Student: The target is a DUF3168 domain-containing protein from Flavobacterium: MKEVSRKLFEFLTAQSAFTDVIGEIDGVRKLYPIIADSDTPLPFSTYRLREQDGETKDCSAYIITLAAYFNDYDQALDFSDAMTPLIKKKYEWFNSEPEYDEVTSFYISFINFKINN

The starting nanobody, numbered sequentially, is: QVQLVESGGALVQPGGSLRLSCAASGFTVSGNGARWYRQAPGKEREWVAGMGPFGTEISYEDSVKGRFTISRDDARNTVYLQMNSLKPEDTAVYYCNVFGNRFYWGQGTQVTVSS

In silico complex, binder last:
Amino acid sequence: MKEVSRKLFEFLTAQSAFTDVIGEIDGVRKLYPIIADSDTPLPFSTYRLREQDGETKDCSAYIITLAAYFNDYDQALDFSDAMTPLIKKKYEWFNSEPEYDEVTSFYISFINFKINN
Amino acid sequence: QVQLVESGGALVQPGGSLRLSCAASGFTVSGNGARWYRQAPGKEREWVAGMGPFGTEISYEDSVKGRFTISRDDARNTVYLQMNSLKPEDTAVYYCNVFGNRFYWGQGTQVTVSS
């Protein structure tokens, strides 16, 4: 899992579409595994890895959920529109789903795809 | 229990060098971001250096760029700050911060640059 996390981090941080949107706090990118601290300034991004069920012993595959959090719906859509073609070019893309979290009032760009390792 | 322990602070002459260590226990520094801060007497804590979770995306505050180097040793679960060409204005308590899902802070280590 650490190697897949490294691949994902290196891919995302090489994309200007990602780095122009998801900035840094004190020199460190706002890209976090699973969750971010509750006071993290928007926009920020999280990622989640899940090993693919029923994979063969010769194939390691991980389902990635990339999430980016915004105060504004159009920003979430713009992120999805910019990142989806880049992900599709490199990886097996499943879907891109903007959502709204009523508890936090965040608009969230979810992008689901697979990384073979 | 999660702990960060800074060490390596000392009194040094101007132009000297010093290496600070930030040893972590209770969690792994690999896969987490790391930062160094400093606080001089009567001043607010200021950011000095940052490093992304996989040892990439390294950045520095302008006044230390070219003189200070942030690094880590995953086998020792430790973050470092190599400080070269030290100046009196580098005198401060230095703090490390390592974070992933949570922020973790150390107690600080005193660096004094004086003739």

Tutor: All structures and binding outcomes here are computed, not measured.

Student: The binder's E57, in CDR2, packs against target F9 and T13, forms a salt bridge with R29 and lies near the like-charged E24. What does E57->W do?

Tutor: Predicted binding is reduced, and no reliable pose emerges. Tryptophan may be too bulky, and it cannot pair with target R29 as glutamate does.

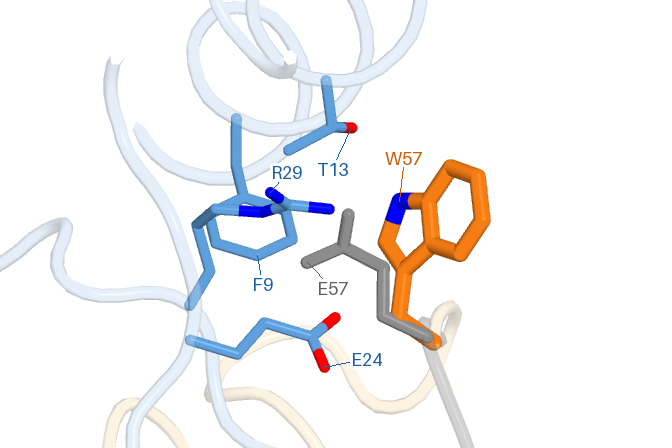
E57->W overlaid on the baseline pose near target F9, T13, E24 and R29, with the old side chain gray, the new orange and target residues blue. Throughout, dashed lines are the polar contacts of just the one model drawn; the text counts only contacts that most of the models share.

Student: What about E57->L, replacing the same salt-bridging residue?

Tutor: Predicted affinity falls, again with an uncertain pose. Since a smaller hydrophobic residue also does worse, the missing charge is a likelier cause than bulk alone.

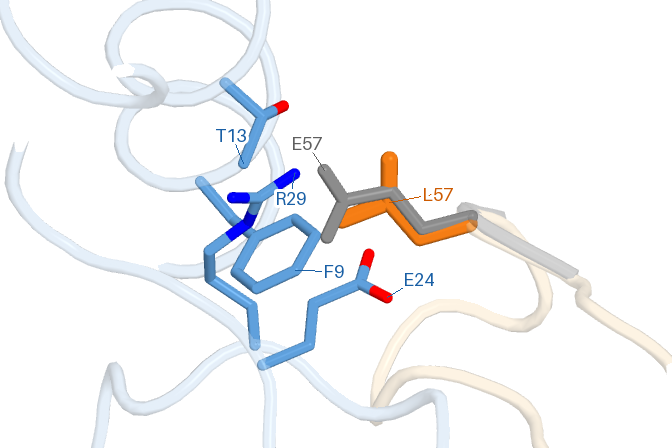
E57->L overlaid on the baseline pose near target F9, T13, E24 and R29.

Student: Next come M51->I, P53->I and T56->Y in CDR2. M51 grazes target G27 and V28, P53 rests on target F9, and T56 brushes it.

Tutor: The modelled interface deteriorates, leaving no dependable pose. Losing proline's rigidity or crowding target F9 could be responsible, but the swaps cannot be separated.

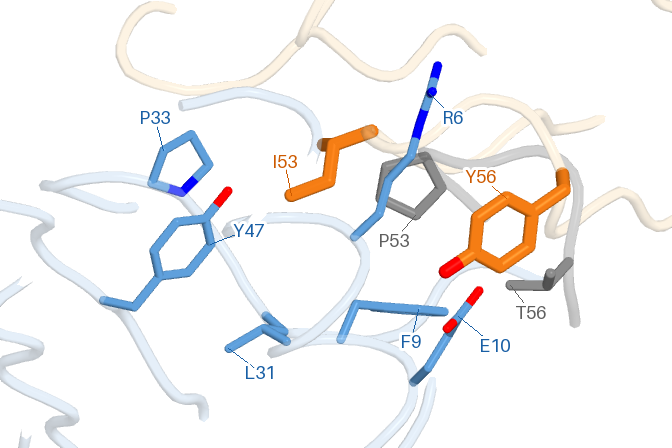
P53->I and T56->Y with target R6, F9, E10 and nearby residues.

Student: How about S30->N and R35->L in CDR1, with F103->Y in CDR3? S30 skims target K2, and F103 lies against target D37. R35 hydrogen-bonds to the backbone of target I25 and D26, packing against both and V28.

Tutor: This variant is expected to be a weaker binder, and its placement is unclear. Leucine cannot make arginine's hydrogen bonds, which is one plausible cause.

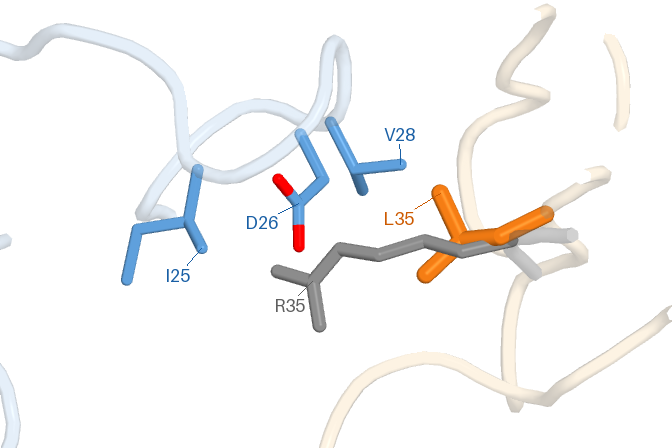
R35->L with target I25, D26 and V28.

Student: And E57->T, S59->T and G100->L? E57 pairs with target R29, S59 in CDR2 hydrogen-bonds to the target's G27 backbone, and G100 in CDR3 hardly reaches target Y32.

Tutor: The predicted effect is negative, with no trustworthy pose. Removing the salt bridge fits the earlier results, though the other swaps may contribute.

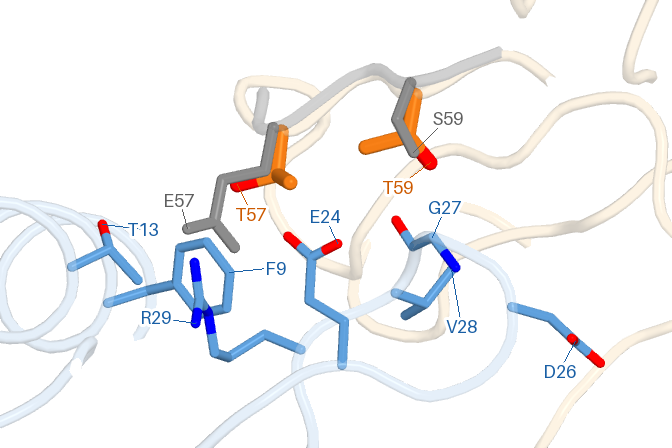
E57->T and S59->T overlaid on the baseline pose near target E24, G27 and R29.

Student: What if S59->R alone replaces that serine bonded to target G27?

Tutor: Predicted binding is improved, making this the baseline. R59 packs against target E24 and G27 and forms a salt bridge with E24. That pairing probably outweighs the lost hydrogen bond, the nearby positive charge of target R29, and the binder's F99 losing contact with target Y32.

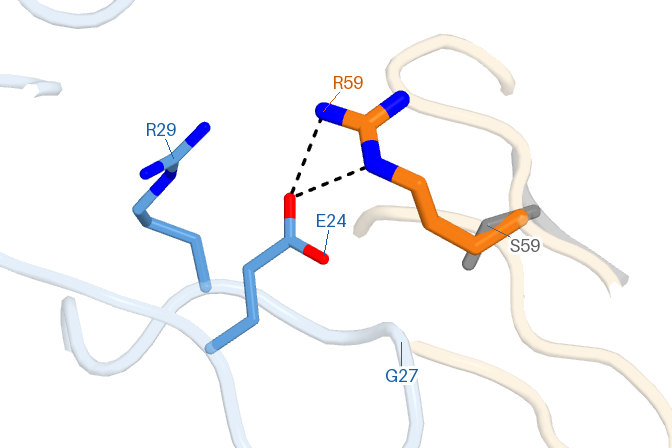
S59->R with target E24, G27 and R29.

Student: F54 in CDR2 lies against S5, R6 and F9 of a target helix. What happens with F54->Q?

Tutor: Predicted affinity falls sharply, and the pose becomes uncertain. A flexible, polar glutamine presumably cannot replace a flat ring against target F9 and the stem of R6.

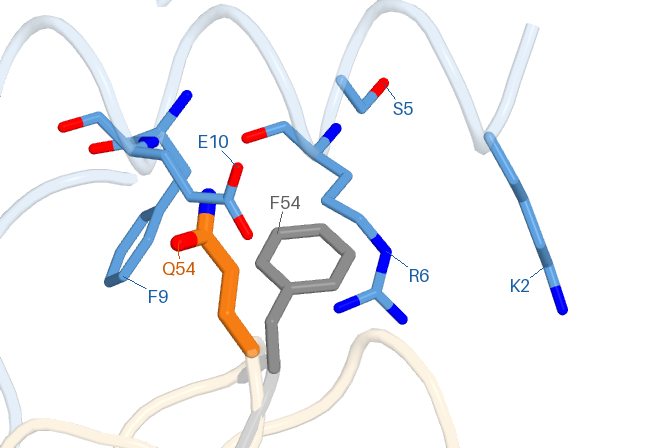
F54->Q overlaid on the baseline pose near target S5, R6 and F9.

Student: What does G100->V do, where glycine only grazes target Y32?

Tutor: The modelled interface improves, and the baseline takes the swap. V100 has no lasting target contact, but the binder's F99 now packs against target Y32 and A36, and its S30 hydrogen-bonds to target K2. Valine may act indirectly by restricting the shape of CDR3.

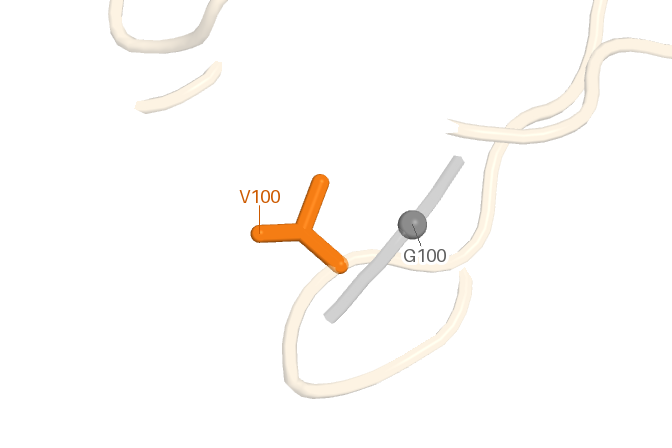
G100->V, with no target residue close enough to draw.

Student: Its neighbor F99 touches target Y32, A36 and D37. How does F99->Y fare?

Tutor: Predicted binding is essentially unchanged, so the baseline stays. Y99 gives up target A36 but hydrogen-bonds to the D37 backbone, and the binder's T56 gains packing against target F9 and E10. Meanwhile, S30 loses target K2 and F103 loses target D37, so the changes seem to cancel.

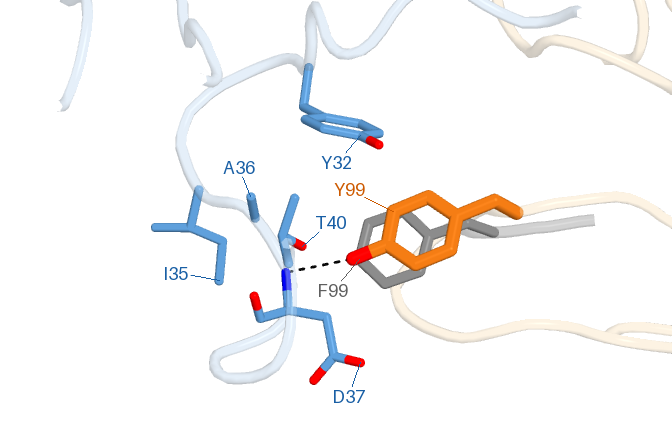
F99->Y with target Y32, A36, D37 and nearby residues.

Student: R59 pairs with target E24 and packs against G27. What about returning to serine with R59->S?

Tutor: The predicted effect is strongly negative. Serine recovers its bond to the target's G27 backbone and E57 regains target F9, but the E24 salt bridge disappears, as does the bond from S30 to target K2. This supports the value of arginine's charge and reach.

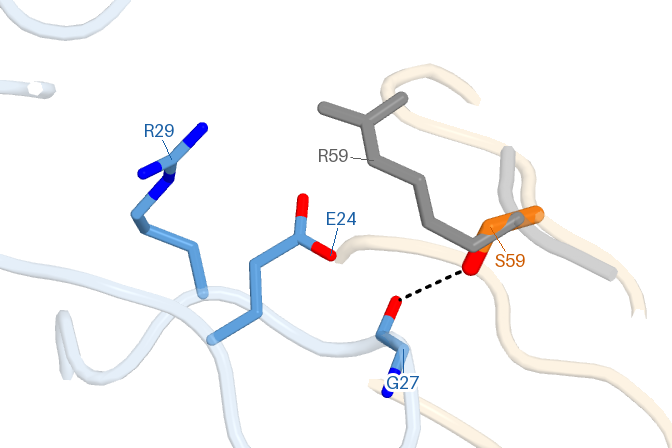
R59->S with target E24, G27 and R29.

Student: Consider R35->L, F54->Y and T56->D. R35 bonds to the target's I25 and D26 backbone, F54 covers target S5, R6 and F9, and T56 brushes target E10.

Tutor: The modelled interface deteriorates badly, with no reliable pose. Lost hydrogen bonds, an added hydroxyl on the packing ring, or an acid beside target E10 could each be responsible.

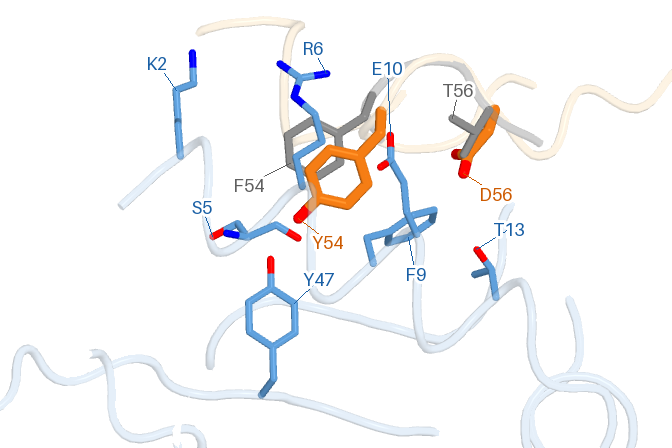
F54->Y and T56->D overlaid on the baseline pose near target R6, F9 and E10.

Student: And R35->W alone, replacing the arginine that bonds to that backbone and packs against target D26 and V28?

Tutor: Predicted binding is greatly reduced, and the pose is unresolved. A rigid indole probably cannot reproduce the way arginine reaches into this loop and donates several hydrogen bonds.

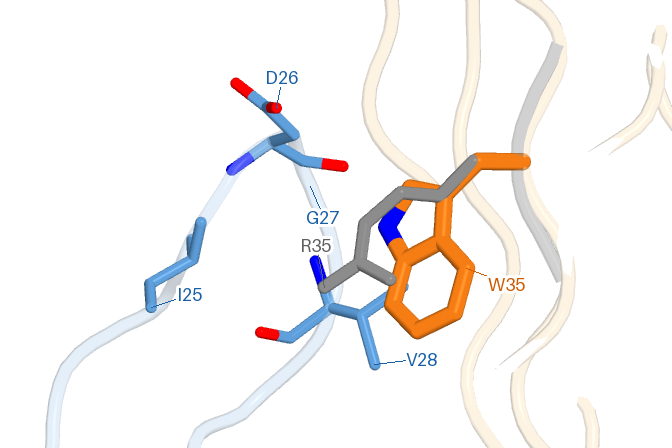
R35->W overlaid on the baseline pose near target I25, D26, G27 and V28.

Student: What about R35->S, F54->L and F103->M? R35 holds the target's D26 loop, F54 meets the helix at target F9, and F103 touches target D37.

Tutor: This is expected to be a much weaker binder, with no convincing pose. Serine is likely too short for the loop and leucine lacks the ring, but neither effect is isolated.

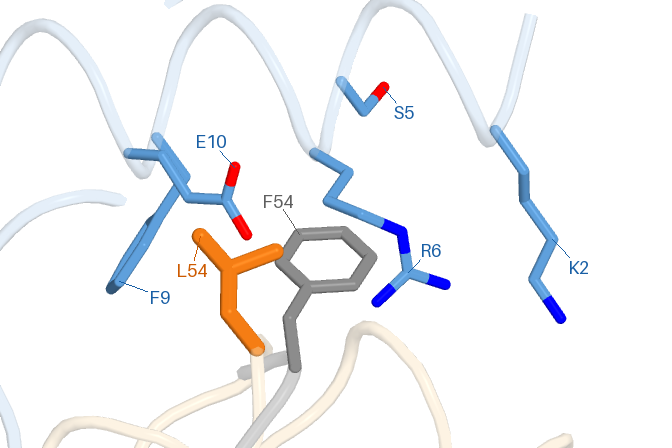
F54->L overlaid on the baseline pose near target S5, R6 and F9.

Student: Now take G33->A in CDR1, T56->V and F99->Y. G33 and T56 just graze target V28 and E10, respectively, while F99 contacts target Y32, A36 and D37.

Tutor: Predicted affinity rises, and all three enter the baseline. A33 packs against target V28, and V56 against target F9, E10 and T13. Y99 keeps only target D37, while S30 loses target K2 and F103 loses target D37. Since F99->Y alone was neutral, the added nonpolar packing at 33 and 56 is the likelier source, though their shares are unknown.

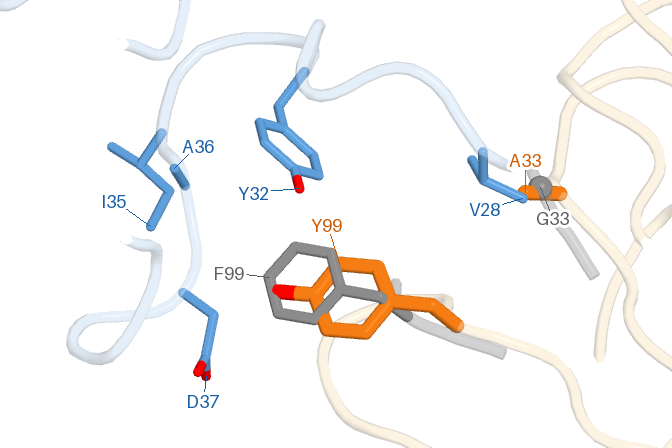
G33->A and F99->Y with target V28, Y32, D37 and nearby residues.

Student: E57 now touches target T13 and still pairs with R29, close to E24. What does E57->G do?

Tutor: Predicted binding is sharply reduced. Glycine merely brushes target G27, losing both the packing and the salt bridge. With large, medium and absent side chains all doing worse, the charge pair looks important.

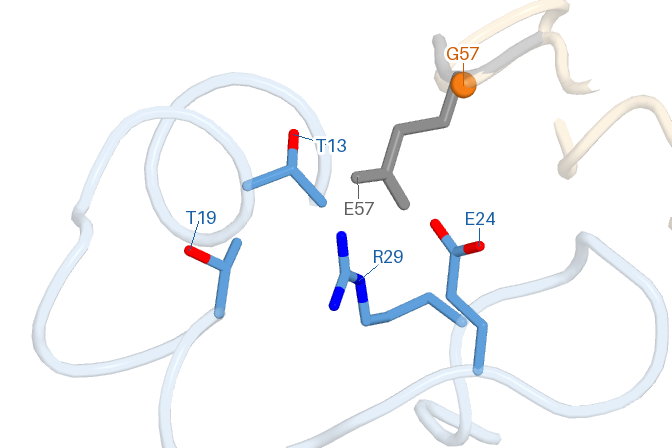
E57->G with target T13, T19, E24 and R29.

Student: How about S30->E and G31->T in CDR1, plus F103->H? S30 skims target K2, and the other two have no persistent target contact.

Tutor: The predicted effect is positive, so the baseline gains all three. E30 forms salt bridges with target K2 and R6, T31 packs against K2, and H103 stays without a steady contact. An acid plausibly suits this positive patch, although no swap is tested alone.

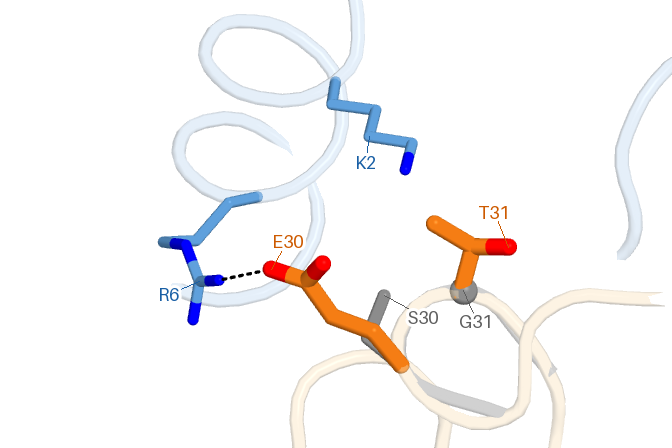
S30->E and G31->T with target K2 and R6.

Student: And R35->A, E57->P and R59->H? R35 bonds to the target's I25 and D26 backbone, while E57 and R59 pair with target R29 and E24, respectively.

Tutor: Predicted affinity falls steeply, no dependable pose remains, and the baseline stands. The variant replaces three side chains that each proved sensitive alone, probably removing much of the polar network.

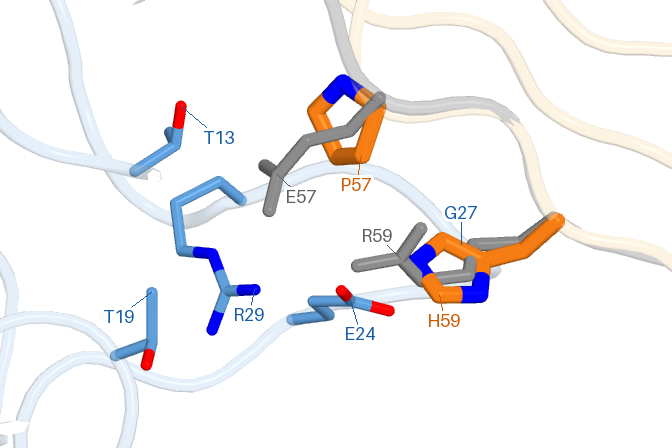
E57->P and R59->H overlaid on the baseline pose near target T13, E24, G27 and R29.

Student: Which design is best overall?

Tutor: The one carrying S30->E, G31->T, G33->A, T56->V, S59->R, F99->Y, G100->V and F103->H. Its predicted binding is greatly improved over the start, with a confidently modelled interface: QVQLVESGGALVQPGGSLRLSCAASGFTVETNAARWYRQAPGKEREWVAGMGPFGVEIRYEDSVKGRFTISRDDARNTVYLQMNSLKPEDTAVYYCNVYVNRHYWGQGTQVTVSS

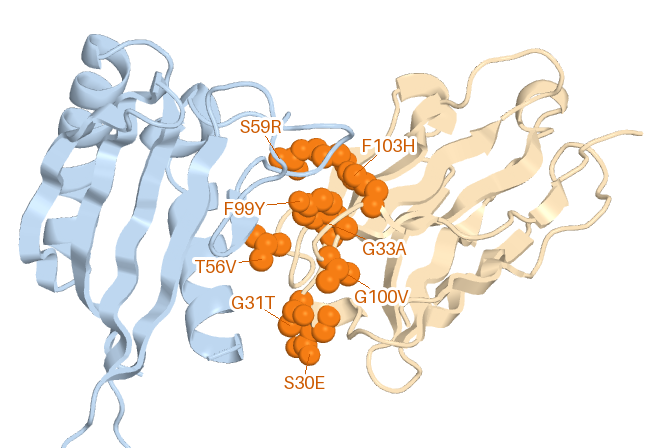
The final complex, with the target pale blue, the binder pale orange and side chains that differ from the start as orange spheres.

Student: So what does this target want from a binder?

Tutor: The predictions favor a polar grip on the target loop from E24 to R29. The binder's R35 donates hydrogen bonds to its backbone, while E57 and R59 pair with target R29 and E24. Framework Y37 and W47 also hydrogen-bond to target D26, though neither is varied.

On the target helix around F9, they favor phenylalanine at binder position 54, flanked by compact, nonpolar P53 and V56. An acid at 30 facing target K2 and R6, and alanine at 33 against target V28, also look useful, although these and V56 have support only from combined swaps. In CDR3, either phenylalanine or tyrosine serves at 99 near target Y32, and valine at 100 seems to help indirectly.

They disfavor removing the charge at 57 or 59, replacing R35, or trading the ring at 54 for a flexible polar side chain.